Designing a small helical binder for a TIGR02391 family protein

How do you grip a greasy helical surface that is edged with positive charge? That is the problem posed by this site on a TIGR02391 family protein from Bradyrhizobium. Small hydrophobic side chains and a pair of aromatic rings sit among lysines and arginines, so a binder has to cover the nonpolar surface while accommodating the charges around it.

The target sequence is: PAARVACAVKYALTFLLHPDVRDASAEIFKIGRYDAAVFEAFKLVETKVRDAAGFTAEAHGMPMVAKAFNAENGPLMLASDPAGERQGMQQFMAGAVSVFKNPRSHRNVDLSDPKEAAEMLIIASHLLRIVGSRRVQSGA

The starting design, a minibinder of 92 residues, is: SKEIIREMLMPSLTLPNKEIITRAKASIEEVKNDLKNGSPFSDQLSKEEIKEVMREFLEVLLEVLEAKQKEEPDPEIQELIDQAKDLKKELS

Predicted structure:
Amino acid sequence: PAARVACAVKYALTFLLHPDVRDASAEIFKIGRYDAAVFEAFKLVETKVRDAAGFTAEAHGMPMVAKAFNAENGPLMLASDPAGERQGMQQFMAGAVSVFKNPRSHRNVDLSDPKEAAEMLIIASHLLRIVGSRRVQSGA
Amino acid sequence: SKEIIREMLMPSLTLPNKEIITRAKASIEEVKNDLKNGSPFSDQLSKEEIKEVMREFLEVLLEVLEAKQKEEPDPEIQELIDQAKDLKKELS
Repeated sequence: PAARVACAVKYALTFLLHPDVRDASAEIFKIGRYDAAVFEAFKLVETKVRDAAGFTAEAHGMPMVAKAFNAENGPLMLASDPAGERQGMQQFMAGAVSVFKNPRSHRNVDLSDPKEAAEMLIIASHLLRIVGSRRVQSGA
Repeated sequence: SKEIIREMLMPSLTLPNKEIITRAKASIEEVKNDLKNGSPFSDQLSKEEIKEVMREFLEVLLEVLEAKQKEEPDPEIQELIDQAKDLKKELS
């Protein structure tokens, strides 16, 4: 039953996941290494945020993400959104990277359920879709 | 397991057709690849069990595609419907 559920979840994820998240996490997910699959997905989110914001490789982690989505001047901020939504997006993006990339976070607790792992991968996928919609034009 | 798949996929009905098309192509390719090259679950599930999961997935994918097609006919979506149906028949 667990293996059948994992198999079903795997095919559902082929439809749900951003291609880059799928590529980063699929083989790890298939072998049941769910913590590692989630970690790789959020590592990719961090990388894609840095690249989309036009930051150098030295910018990293939650502070880099918070800067990228800064509600007043972040390269990935949408000025057309109300201020509250811009602040919420900054907090959401930075918090998600902080929580899911931290090896001492909730990932040490019982991530043996493929459905629970899939929920986390879907979160990473959605973050990448947000980043993709907010590309920064070259030539700043 | 079919209900799990439905629960996961049905929210996608709010996506534009172009996004649905991209995702369905990826899913159909993965099913085809596993049929040709073997499933990573072959150590844990029989071939018949894996095929049943594939059929269940394709049935739900068809529910999504046919709902989108009924809402606004699109030749690319119809092509994917035809491909998913052919693949489901191959699994029988």

Every structure and outcome here is a computed view of the interface, and none has been measured in a lab.

At the start, the binder's first helix lies against the target's Val5, Ala8, Val9, Ala12, Phe15 and Leu16. Its second helix runs past the target's Lys10, Tyr11, Thr14 and Phe15, the following loop covers target residues including Ala3, Ala6 and Cys7, and its third helix reaches from the target's Arg4 to Phe15. Each design makes one or two replacements in the running best, always on the binder.

We begin with glutamate 52 to tyrosine. When this replacement is introduced, the predicted complex is about as tight as before. The glutamate, on the third helix, forms a salt bridge with the target's Arg4, whereas the tyrosine only grazes that arginine. The bridge seems dispensable, perhaps because the binder's Glu56 also pairs with Arg4. The starting design remains the running best.

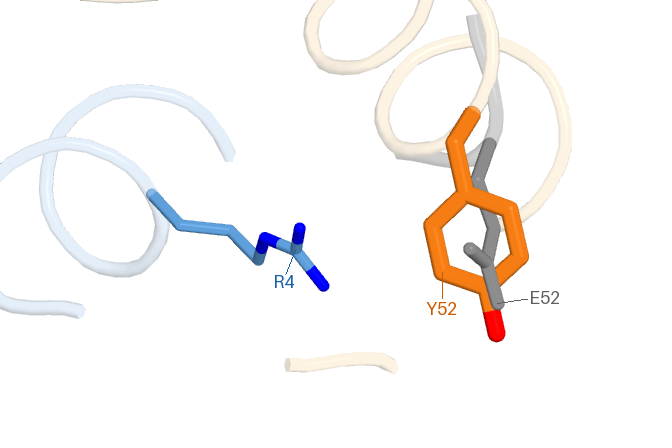
Glutamate 52 to tyrosine beside the target's Arg4, with the old side chain in gray, the new one in orange and target residues in blue. Here and below, any dashes link polar atoms that lie close in one sampled model; some don't hold up in repeat predictions, and the text doesn't count them.

The next design combines serine 27 to proline with phenylalanine 57 to methionine. This variant is predicted to bind more strongly than the running best. On the second helix, Ser27 hydrogen bonds to the target's Thr14 and the backbone of its Phe15. Proline gives up those bonds and rests against both residues, while the binder's neighboring Ala26 gains contact with Thr14. On the third helix, Met57 keeps the phenylalanine's contacts with the target's Tyr11 and Ala12 but loses Phe15. A compact nonpolar ring may suit the surface around Thr14 better than a hydroxyl, though this design alone cannot separate the two replacements. Both are carried forward.

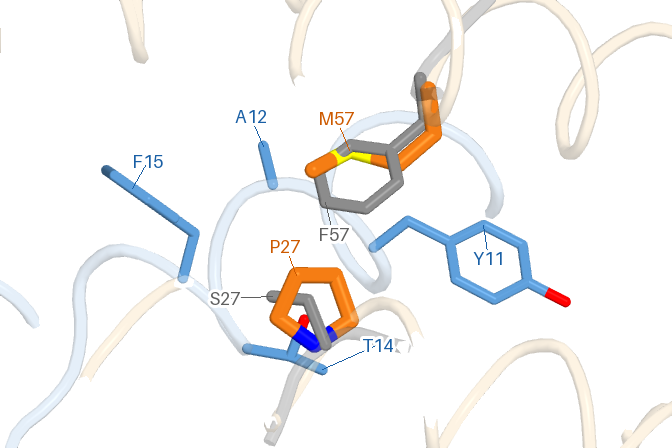
Serine 27 to proline and phenylalanine 57 to methionine, with the target's Tyr11, Ala12, Thr14 and Phe15.

As for methionine 57 back to phenylalanine, the binder is predicted to hold the target much as the running best does. Either side chain lies against the target's Tyr11 and Ala12, so a flexible thioether and an aromatic ring appear to do the same hydrophobic job. Since this design differs from the start only by Pro27, the proline probably accounts for the earlier gain. Met57 stays.

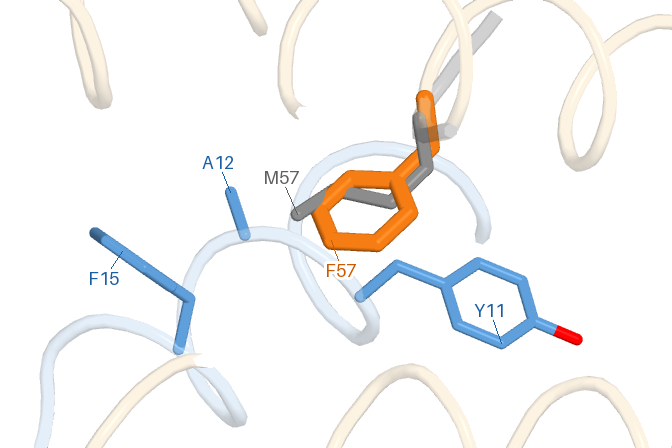
Methionine 57 to phenylalanine, with the target's Tyr11, Ala12 and Phe15.

When valine 53 to isoleucine and proline 73 to glutamate are introduced together, the modelled complex is essentially no different in strength. Isoleucine, on the third helix, touches the same target residues as valine: Arg4, Cys7, Ala8 and Tyr11. The binder's Glu56 loses its salt bridge to Arg4. Position 73 lies in a loop and makes no lasting contact with the target in either form. Neither replacement is kept.

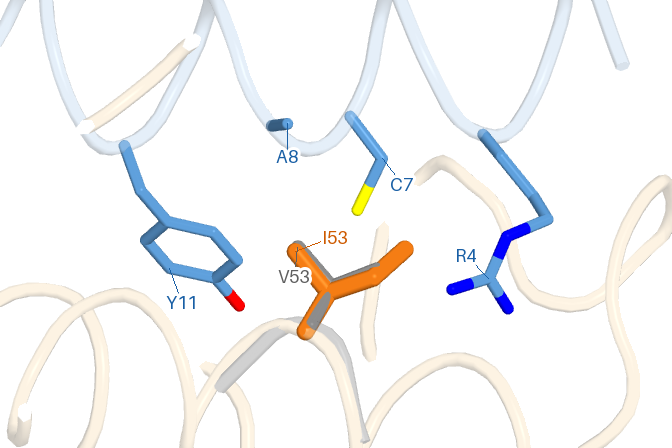
Valine 53 to isoleucine, with the target's Arg4, Cys7, Ala8 and Tyr11.

Alanine 24 to methionine is then paired with phenylalanine 41 to methionine. The variant is expected to bind more weakly than the running best. On the second helix, Met24 reaches the target's Phe15, which alanine only brushes. In the loop, Phe41 covers the target's Ala6, Cys7 and Lys10, while Met41 keeps Cys7, picks up Ala3 and lets go of the other two. Losing a broad ring against the lysine's hydrocarbon stem is a plausible cost, but crowding at position 24 could also contribute. Both replacements are dropped.

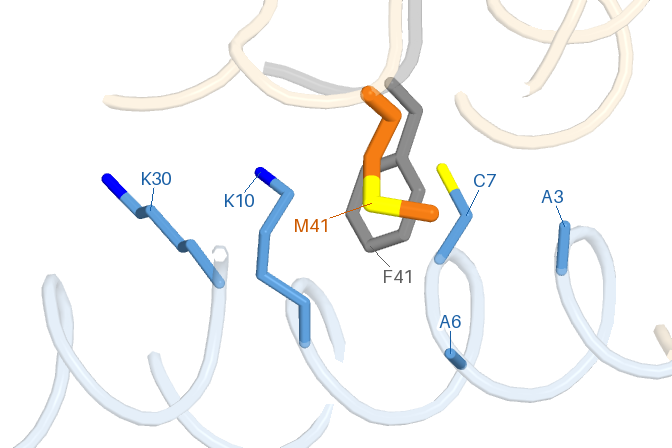
Phenylalanine 41 to methionine, with the target's Ala3, Ala6, Cys7, Lys10 and Lys30.

With valine 53 to isoleucine on its own, the binder is predicted to grip the target about as well as the running best. The extra carbon again finds no new partners, and the binder's Ser1 and Glu56 lose their polar contacts with the target's Arg4. The site seems to have room for a larger branched side chain without rewarding it, and Val53 stays.

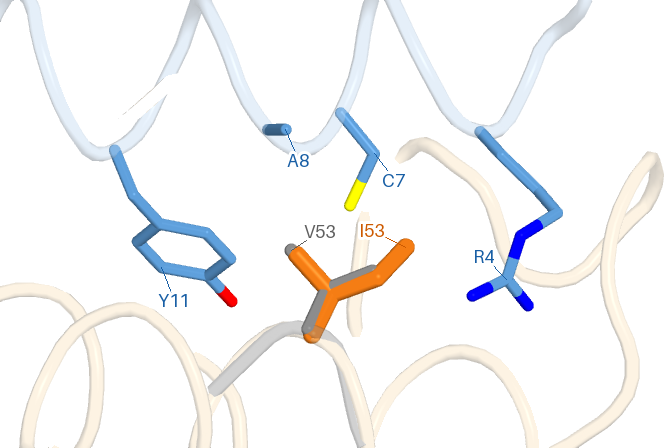
Valine 53 to isoleucine as a single replacement, with the target's Arg4, Cys7, Ala8 and Tyr11.

When serine 12 to glutamate is introduced on the first helix, the computed complex is about equally tight. Serine touches the target's Phe15, and the longer glutamate reaches Leu16 as well. Its carboxylate finds no charged partner, which may be why the added reach brings no clear benefit. Ser12 is retained.

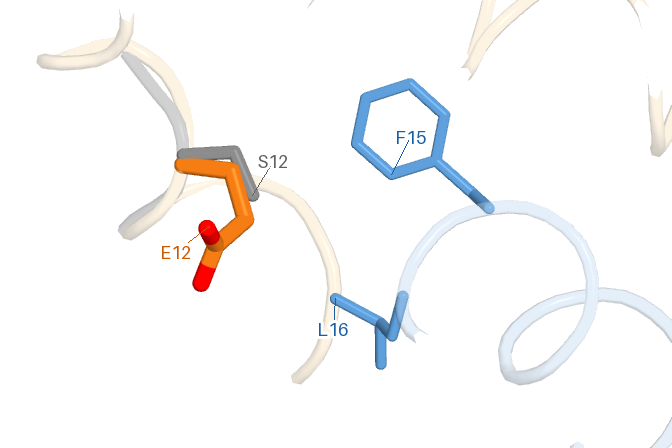
Serine 12 to glutamate, with the target's Phe15 and Leu16.

The glutamate 79 to aspartate variant is expected to bind on par with the running best. This position is on the fourth helix, where neither side chain makes steady contact with the target. Shortening an acid away from the interface gives little reason for change, and Glu79 stays.

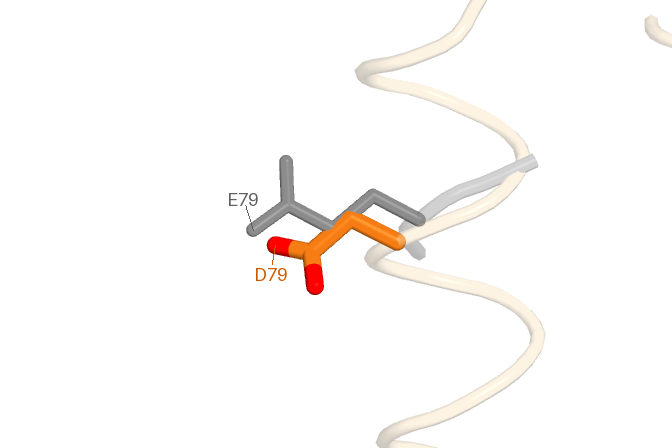
Glutamate 79 to aspartate, with no target residue close enough to be drawn.

For arginine 23 to aspartate together with proline 27 to leucine, the prediction is a far looser hold on the target. Both sit on the second helix. Arg23 lies against the target's Phe15, with its charge close to the like charge of the target's Arg129. Aspartate removes that repulsion and still touches Phe15, but forms no bridge to Arg129, and the binder's Glu19 loses its own. Leu27 contacts the target's Tyr11 and Phe15 but leaves Thr14, as does the binder's Ala26. The bulkier leucine may disturb the close fit, or the short acid may be a poor cover for an aromatic ring. Neither is carried forward.

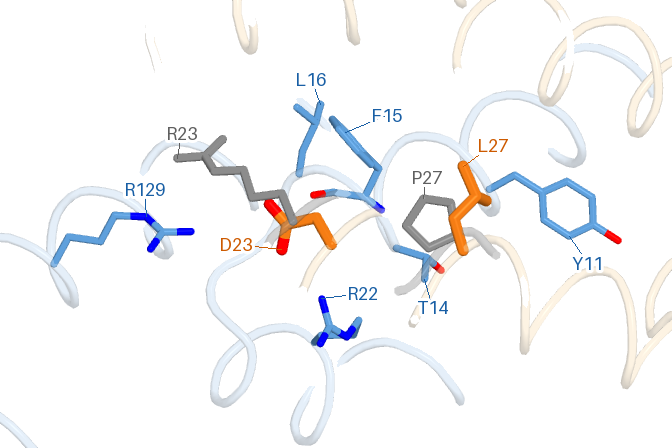
Arginine 23 to aspartate and proline 27 to leucine, with the target's Tyr11, Thr14, Phe15, Leu16, Arg22 and Arg129.

When alanine 26 to leucine and glutamate 30 to arginine are introduced on that same helix, the predicted complex is much weaker. Leu26 keeps contact with the target's Thr14 and extends to its Arg22. The binder's Glu30 forms salt bridges with the target's Lys10 and Lys30. Arginine loses both and brings a positive charge up to Lys10, although it still lies against the target's Tyr11 and Thr14. Trading attraction for repulsion is the likeliest explanation, but the leucine cannot be cleared. The running best is unchanged.

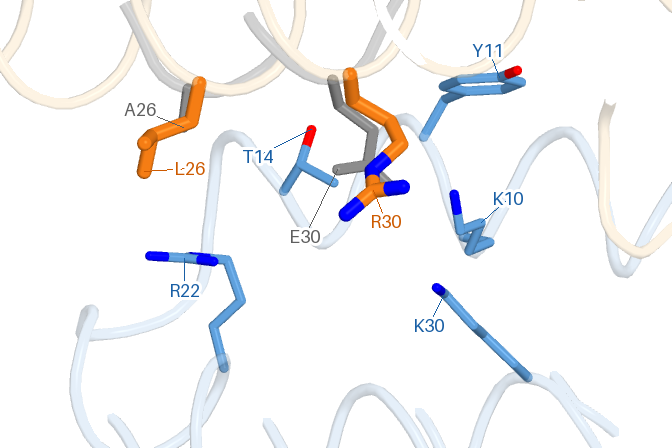
Alanine 26 to leucine and glutamate 30 to arginine, with the target's Lys10, Tyr11, Thr14, Arg22 and Lys30.

Another design joins arginine 23 to tyrosine with aspartate 34 to valine. It is expected to bind far more weakly than the running best. Asp34, on the second helix, forms a salt bridge with the target's Lys10 and a hydrogen bond with its Tyr11, and valine can supply neither. The variant settles into no reliable position on the target, so its new contacts cannot be described. The lost acid, the change beside the target's Phe15, or both could be responsible. Both replacements are discarded.

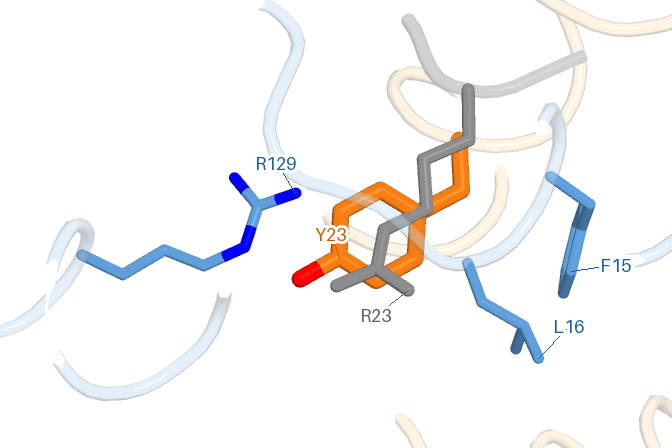
Arginine 23 to tyrosine, with the target's Phe15, Leu16 and Arg129.

With arginine 23 to tyrosine and glutamate 30 to aspartate, the binder is predicted to hold the target much more loosely. Tyr23 touches the target's Phe15, Pro19 and Arg129 and hydrogen bonds to the arginine. Asp30 keeps both lysine salt bridges and adds a hydrogen bond to the target's Thr14. Apart from the binder's Ile4 leaving the target's Lys115, these contacts look favorable, and they do not explain the result. Replacing Arg23 is common to three large losses, which casts suspicion on it, but each time a second replacement comes along. Arg23 and Glu30 stay.

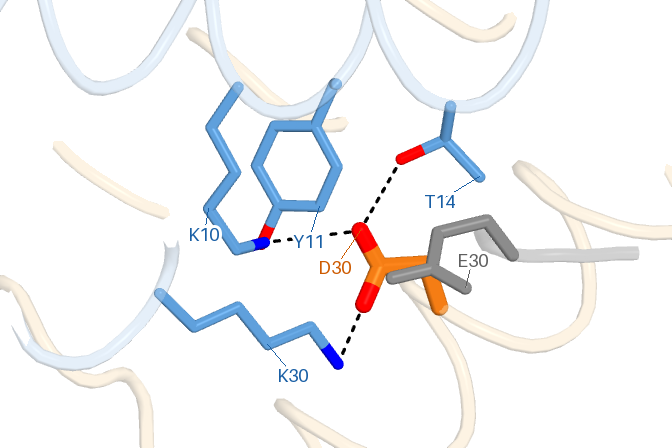
Glutamate 30 to aspartate, with the target's Lys10, Tyr11, Thr14 and Lys30.

When isoleucine 4 to valine is introduced, the modelled complex is about as tight as the running best. Near the start of the first helix, isoleucine touches the target's Val5 and Lys115, and the shorter valine keeps only Lys115. The contact with Val5 apparently contributes little. Ile4 is retained.

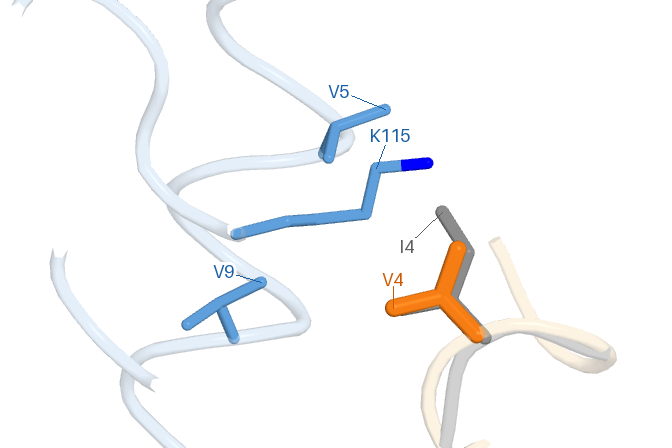
Isoleucine 4 to valine, with the target's Val5, Val9 and Lys115.

The variant with glutamate 19 to histidine and leucine 45 to phenylalanine is predicted to show weaker binding than the running best. Glu19, on the second helix, pairs with the target's Arg129, while histidine makes no lasting contact. In the loop, Phe45 touches the same target residues as leucine: Ala3, Arg4 and Cys7. The missing salt bridge is the visible loss, though the larger ring might also fit less well. Neither replacement is kept.

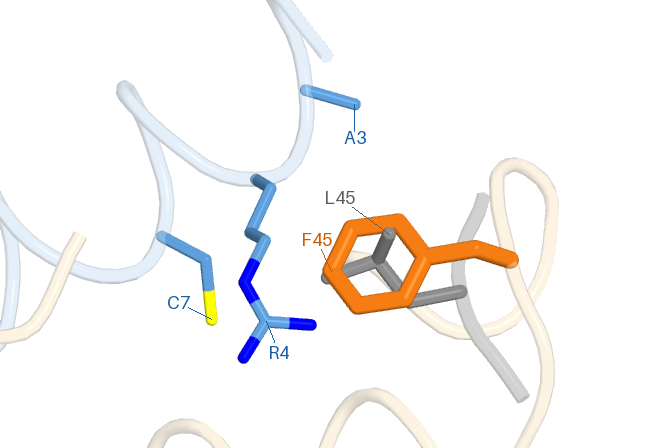
Leucine 45 to phenylalanine, with the target's Ala3, Arg4 and Cys7.

As for phenylalanine 41 to tyrosine, the binder is predicted to hold the target more tightly. The ring keeps its contacts with the target's Ala6, Cys7 and Lys10, and the new hydroxyl hydrogen bonds to the backbone of Ala6. The binder's adjacent Pro40 also gains contact with Lys10. Tyrosine seems to add a polar anchor without giving up any of the aromatic packing. This design becomes the running best.

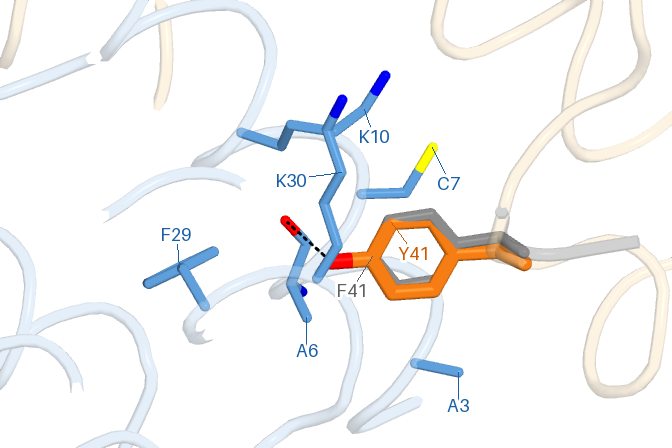
Phenylalanine 41 to tyrosine, with the target's Ala3, Ala6, Cys7, Lys10, Phe29 and Lys30.

When glutamate 49 to tryptophan and valine 53 to threonine are introduced on the third helix, the predicted complex is much the same in strength. Trp49 leans on the target's Arg4, which glutamate hardly reaches. Thr53, similar in shape to valine but more polar, loses Arg4 and keeps the target's Cys7, Ala8 and Tyr11. The two changes may offset each other, or each may matter little. Neither is carried forward.

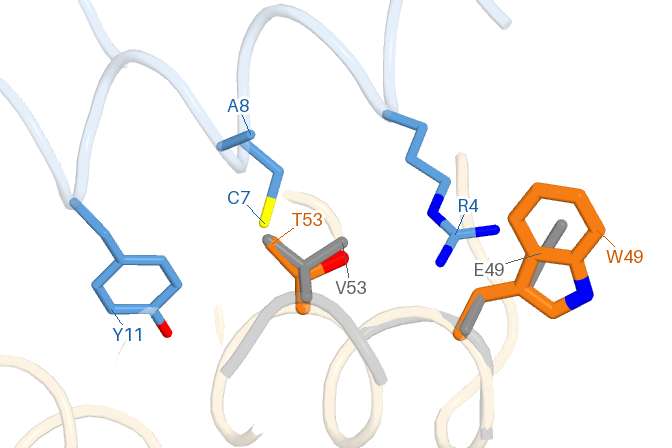
Glutamate 49 to tryptophan and valine 53 to threonine, with the target's Arg4, Cys7, Ala8 and Tyr11.

The best design overall carries serine 27 to proline, phenylalanine 41 to tyrosine and phenylalanine 57 to methionine. It is predicted to bind far better than the starting design, with a confidently modelled interface.

Its sequence is: SKEIIREMLMPSLTLPNKEIITRAKAPIEEVKNDLKNGSPYSDQLSKEEIKEVMREMLEVLLEVLEAKQKEEPDPEIQELIDQAKDLKKELS

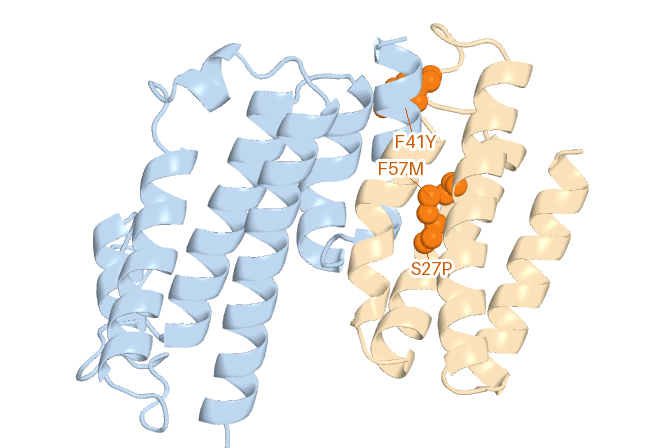
The whole final complex, with the target in pale blue, the binder in pale orange and the side chains that differ from the start as orange spheres.

For this target, the predictions favor a close nonpolar fit over Ala8, Tyr11, Ala12 and Phe15, supplied by binder residues such as Ile5, Met8, Leu9, Val31, Val53, Met54, Met57 and Leu61, most of which were never varied. The clearest preferences are a compact proline at binder position 27, against the target's Thr14 and Phe15, and a tyrosine at 41 that covers the target's Lys10 while bonding to the backbone of Ala6. There is more freedom elsewhere on the binder: methionine or phenylalanine at 57, valine or isoleucine at 4 and 53, and some latitude at 12 and 52.

Around that core, the predictions favor keeping the binder's Glu30 and Asp34 facing the target's Lys10, and its Glu19 facing Arg129. They also favor leaving the binder's Arg23 against Phe15, despite the like charge nearby. The changes to avoid, all seen only in paired replacements, are removing those acids, putting a positive charge at 30, losing the ring at 41, and adding bulk at 24, 26, 27 or 45. More contacts alone are no guarantee of tighter predicted binding on this surface.